Side-chain changes in a nanobody against an anti-sigma factor antagonist

The target was an anti-sigma factor antagonist: MTFSLNVENESPSRTTLHLHGRLDAQTFNEFDLAMLDVLPGLPEGGTVVLDLSALAYISSAGLRSIAKIRRTMRARNGHTLLLNPQPQVRKVFDIVKAVPLNEVFANAQELDEYLDHMQRQITGDEPASHS

The starting nanobody, numbered sequentially along its chain, was: EVQLVESGGGVVQPGGSLRLSCAASGFTLSSHDLYWYRQAAGIERELIASILYNVLIRYVDSVKGRFTISRDNSENTMYLQMNSLRAEDTGLYYCAALPIGLKGPEPLEKYGYWGQGTLVTVSS

A model of the two together, with the target as the first chain:
Amino acid sequence: MTFSLNVENESPSRTTLHLHGRLDAQTFNEFDLAMLDVLPGLPEGGTVVLDLSALAYISSAGLRSIAKIRRTMRARNGHTLLLNPQPQVRKVFDIVKAVPLNEVFANAQELDEYLDHMQRQITGDEPASHS
Amino acid sequence: EVQLVESGGGVVQPGGSLRLSCAASGFTLSSHDLYWYRQAAGIERELIASILYNVLIRYVDSVKGRFTISRDNSENTMYLQMNSLRAEDTGLYYCAALPIGLKGPEPLEKYGYWGQGTLVTVSS
């Protein structure tokens, strides 16, 4: 349930964000607000790096937040790099690339139930009774 | 009624560790941006660590890798874990809180809640 990130300014044009915990429907708004604070600090053409090594979980809301970052950086001729996702988070990214989600899932809740199940199976957690 | 109370300060040898606590009453920490400041003798207060928007953690370079800010919502308490302490870390440590989204010039100085400070002495 807990989410946090910390900022490392590696150079004037490169900032690394270390994500910890869960990026989901309960945390994505706070993440998005934090990005409005962080991203303007990069110059035109700069690079933001998302270190996902401590990110344990991502939902469709989290995917949309990352997409917003990518759009923001593209508009400024910059780059977004995603590094070191844990296996369950990598699986989510693989699913998004491989599956036309709007043709398979009727709504965000159905998608998130599927993503939650897949991530829990990889981490070894008991499947949640999603209510 | 609204209060921040620091604790955990003390005297420690160089290389030692301390954990500071900042207990809030009268408001919920999760609705506020949270800060640790310190003040050495003859110097203005220095922001050393913060949690913004509940999620964004920042440190001043001099404490990165040694200090860790955190919070426990069930206890409505913020913490500062201080490891590998040095003589230059000596000072009064204050916690502060500011409602998220409050704007204006110097909003923390004008509208923030501040604790009384807890003294940390690192003596060789």

All structures and binding effects here were inferred by computation, not observed in an experiment.

In the first round, adding p.Tyr53Asn to the binder was predicted to make binding far weaker. Tyr53, in the binder's CDR2 loop, had rested against Leu33, Ala34 and Asp37 on a target helix and hydrogen bonded to Asp37. With asparagine there, the binder could not be placed reliably. Asparagine can form hydrogen bonds too, but it probably lacked the reach and broad surface of the ring. The starting nanobody remained the working design.

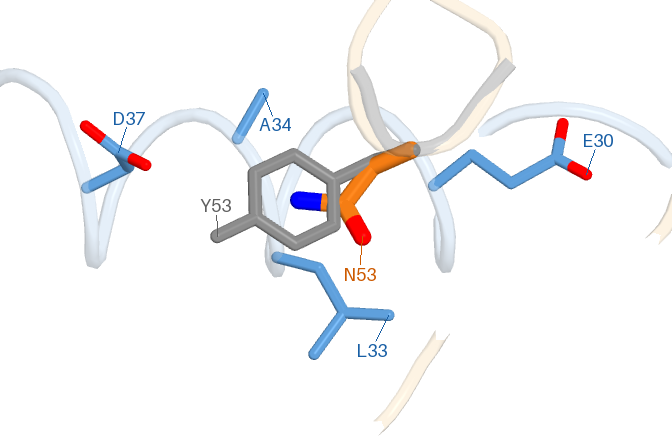
Close-up of p.Tyr53Asn laid onto the earlier pose, with the old side chain in gray, the new one in orange, and target Glu30, Leu33, Ala34 and Asp37 in blue. Throughout, dashed lines are the polar contacts of just the one model drawn; the text follows the consensus of the predictions, so the two can differ.

When the binder took on p.Val55Asn, also in CDR2, its modelled engagement was severely impaired. Val55 had nestled against target Phe3, Leu5 and Glu30 while its backbone hydrogen bonded to that of Leu5. The variant had no dependable docking position and was dropped. A polar amide was probably costly to bury beside phenylalanine and leucine.

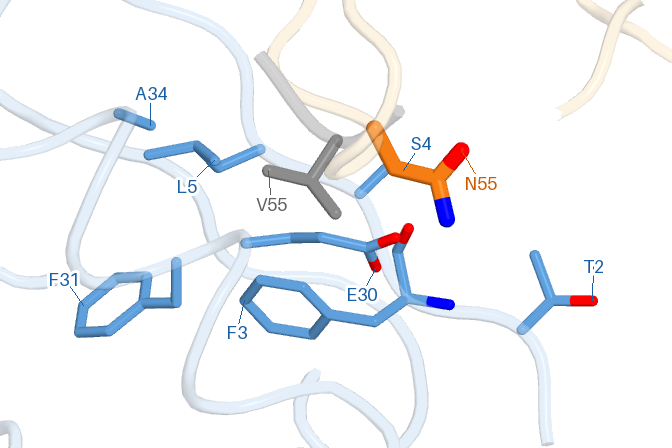
The p.Val55Asn change laid onto the earlier pose, near target Phe3, Leu5, Glu30 and Phe31.

For the p.Tyr53Gly variant, predicted affinity declined steeply. Glycine removed the whole side chain that had covered target Leu33, Ala34 and Asp37, and no convincing complex emerged. Extra loop flexibility may have added to the cost. The working design kept its tyrosine.

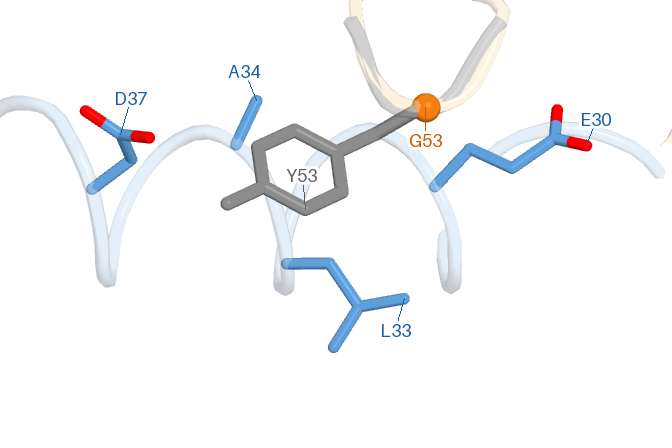
The p.Tyr53Gly change laid onto the earlier pose, beside target Leu33, Ala34 and Asp37.

For the binder carrying p.Ile57Leu in CDR2, the computed association was favored over that of the working design. Ile57 had touched Asn6 on a target strand and made backbone hydrogen bonds with Leu5 and Val7. Leucine lay along Ser4, Leu5 and Asn6, keeping the bond to Leu5 but not the one to Val7. Moving the side chain's branch away from the backbone may have let it fit the strand better. The change was carried forward.

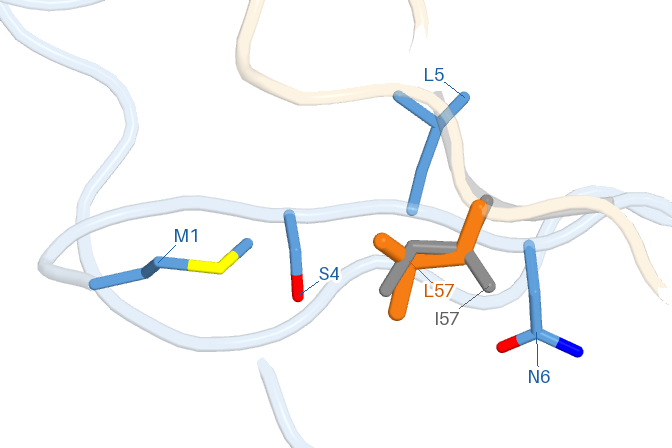
The p.Ile57Leu change with target Met1, Ser4, Leu5 and Asn6.

The bottom line on p.Tyr53Asn, retried in this new background, was much poorer predicted binding. Tyrosine's packing on the target helix and its hydrogen bond to Asp37 again gave way to an uncertain placement. The binder's Leu57 apparently could not compensate, and the change was discarded.

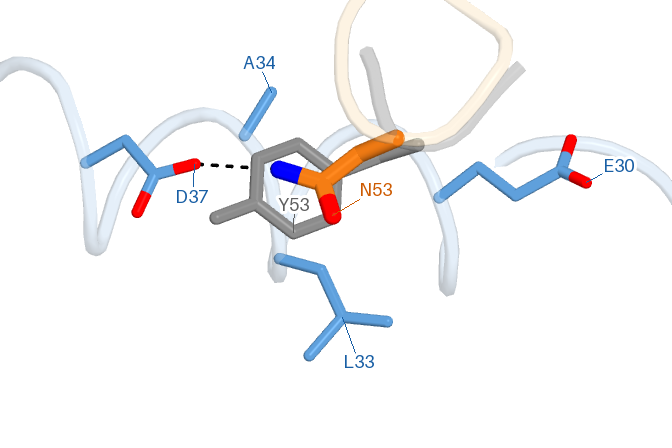
The p.Tyr53Asn change with target Glu30, Leu33, Ala34 and Asp37.

Adding p.Asn54Ala to CDR2 was expected to leave binding about the same. Asn54 had leaned on target Glu30 and hydrogen bonded to it, whereas alanine only grazed Met1, Phe3 and Glu30. That bond seemed to be worth little, perhaps because water could satisfy the same groups. The working design retained Asn54.

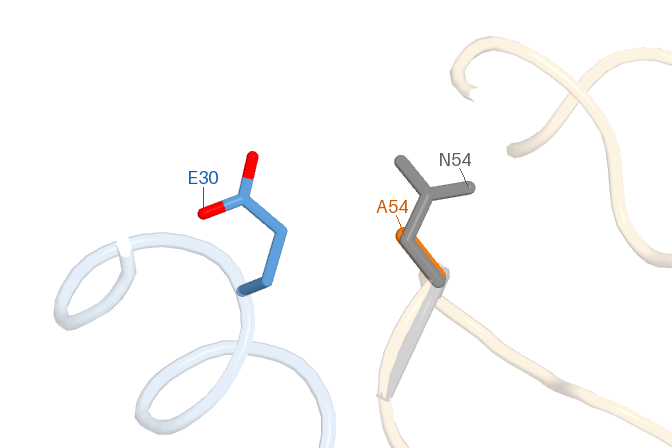
The p.Asn54Ala change beside target Glu30.

When the binder took on p.Pro107Asn in CDR3, its predicted engagement was enhanced. Neither proline nor asparagine made lasting contact with the target, so the contacts did not explain the gain. Asn107 joined Leu57 in the working design.

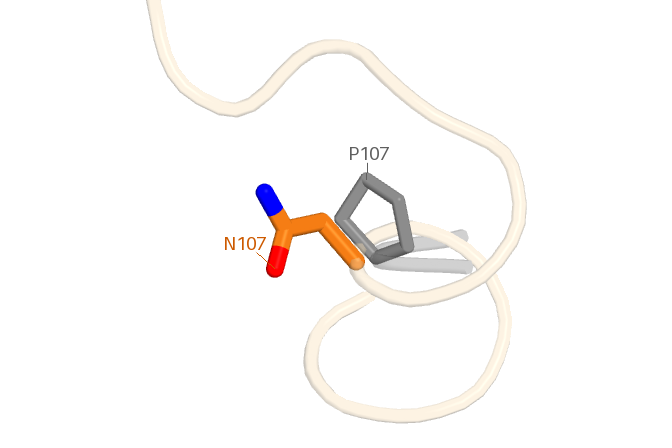
The p.Pro107Asn change, with no target residue close enough to draw.

For the p.Tyr53Val variant, modelled affinity declined. Valine still met target Leu33 and Ala34, but lost tyrosine's packing and hydrogen bond with Asp37. A small hydrophobic side chain apparently did only part of the ring's job, and the change was not kept.

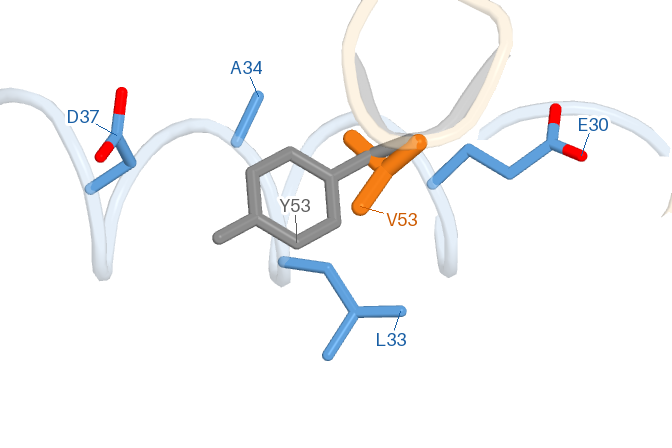
The p.Tyr53Val change with target Glu30, Leu33, Ala34 and Asp37.

For the binder carrying p.Arg58Phe in CDR2, association was predicted to be less favorable than for the working design. Arg58 had formed a salt bridge with target Asp37 in the starting complex, though by this round it only brushed Val7 and Val38. Phenylalanine made no persistent contact. Losing a positive charge near an acidic surface may have mattered, but such faint contacts left the cause unclear. Arg58 stayed.

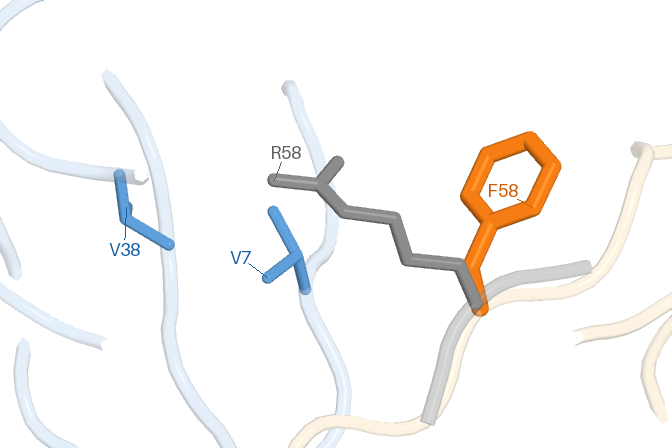
The p.Arg58Phe change with target Val7 and Val38.

The verdict on p.Leu57Met was poorer computed binding. Methionine preserved the backbone hydrogen bond to target Leu5, but traded leucine's packing along Ser4, Leu5 and Asn6 for contact with Met1. The binder's Asn54 also stopped resting on target Glu30. The longer, more flexible side chain may have sat less snugly on the strand, and leucine was retained.

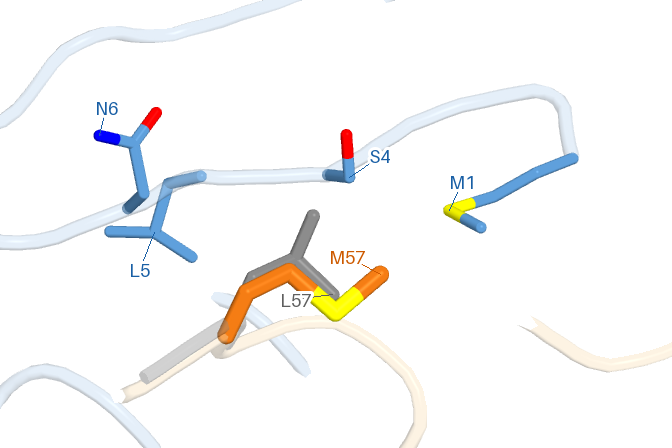
The p.Leu57Met change with target Met1, Ser4, Leu5 and Asn6.

Adding p.Leu52Lys to CDR2 was predicted to make binding tighter. Leucine had scarcely reached target Asp37, whereas lysine formed a salt bridge with it. Target Val7 also gained packing from the binder's Leu56 and Arg58 and recovered its backbone hydrogen bond with Leu57. The charge pairing probably helped, along with closer seating on the strand. The binder's Asn54 lost its packing against target Glu30 here too, suggesting that this contact was dispensable. Lys52 entered the working design.

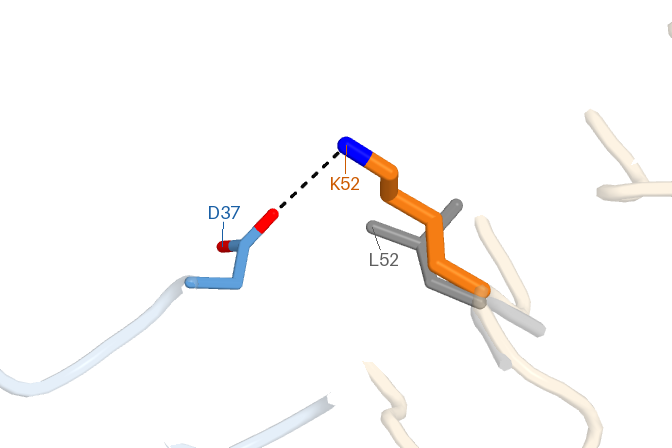
The p.Leu52Lys change beside target Asp37.

When the binder took on p.Tyr53Asp, its expected engagement was greatly impaired. Where tyrosine had covered the target helix and bonded to Asp37, aspartate gave no trustworthy bound arrangement. It removed the ring and probably brought charge repulsion from target Asp37 and Glu30 as well. The change was dropped.

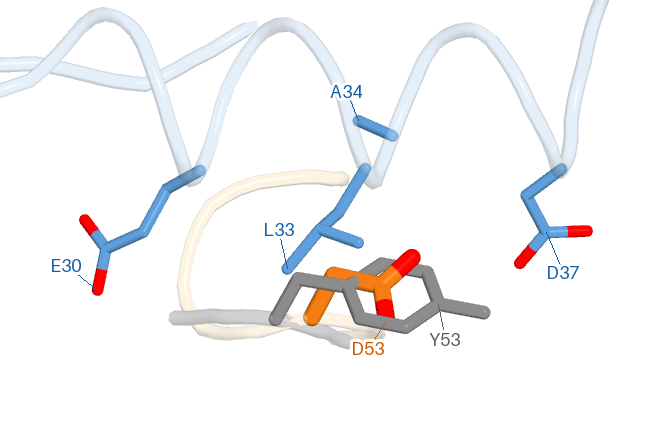
The p.Tyr53Asp change with target Glu30, Leu33, Ala34 and Asp37.

For the p.Val55Met variant, computed affinity fell sharply. The binder docked differently, and methionine had no stable contact to replace valine's packing on target Phe3, Leu5 and Glu30 or its backbone bond to Leu5. Taken with the asparagine result, this suggested that the site needed a compact shape as well as hydrophobicity. Val55 stayed.

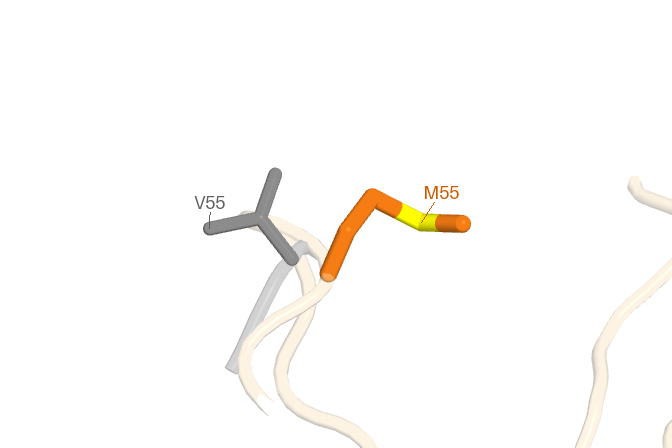
The p.Val55Met change, with the earlier binder laid onto the variant's pose and no target residue close enough to draw.

For the binder carrying p.Tyr53Arg, the modelled association was strongly disfavored relative to the working design. Of tyrosine's partners on the target, arginine kept only Leu33, and the salt bridge from binder Lys52 to target Asp37 disappeared. A positive charge had suited position 52, but here it apparently could not replace the ring's shape and may have disturbed the neighboring lysine. Tyrosine was kept.

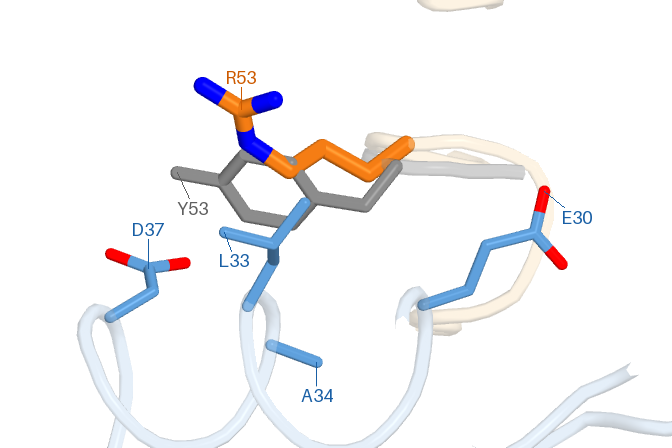
The p.Tyr53Arg change with target Glu30, Leu33, Ala34 and Asp37.

The bottom line on p.Ser30Asp, in the binder's CDR1, was that predicted binding was essentially unaffected. Neither side chain touched the target consistently, as would fit a position outside the interface. The working design kept serine.

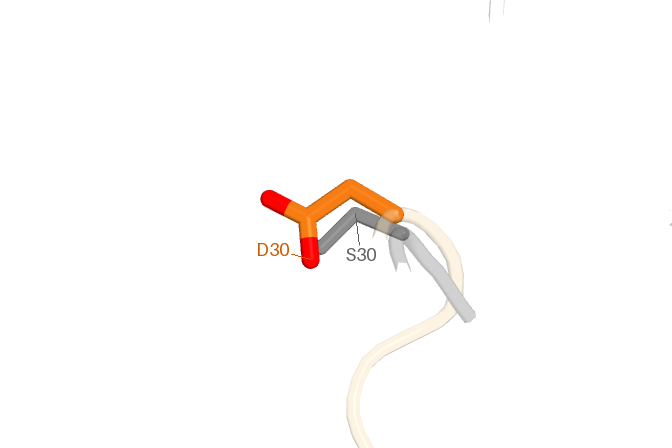
The p.Ser30Asp change, with no target residue close enough to draw.

The best design overall combined p.Leu52Lys, p.Ile57Leu and p.Pro107Asn, and was predicted to bind far better than the starting nanobody: EVQLVESGGGVVQPGGSLRLSCAASGFTLSSHDLYWYRQAAGIERELIASIKYNVLLRYVDSVKGRFTISRDNSENTMYLQMNSLRAEDTGLYYCAALPIGLKGPENLEKYGYWGQGTLVTVSS

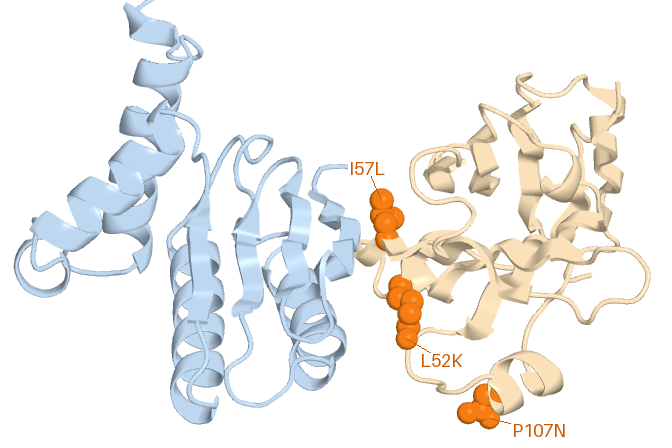
The whole final complex, with the target in pale blue, the binder in pale orange, and the side chains that differ from the start as orange spheres.

In the end, the predictions favored a binder whose CDR2 gripped a target strand and helix together. In the confidently modelled final complex, binder Val55 and Leu57 both made backbone hydrogen bonds with target Leu5, and Leu57 also bonded to Val7. Binder Leu56, which was never varied, spanned Leu5 and Val7 on the strand and Ala34, Asp37 and Val38 on the helix, while binder Tyr59 rested on target Asn6. Target Asp37 was the polar hub, taking a hydrogen bond from the binder's Tyr53 and salt bridges from its Lys52 and Arg58.

The favored binder side chains were tyrosine at 53, a compact hydrophobic valine at 55, leucine at 57, and positive charges at 52 and 58. Asparagine at 107 helped without an evident contact, and the hydrogen bond from binder Asn54 to target Glu30 appeared optional. The predictions argued against methionine at 57, phenylalanine at 58 and valine at 53, and most strongly against glycine, asparagine or a charge in place of Tyr53, or a polar or longer side chain in place of Val55.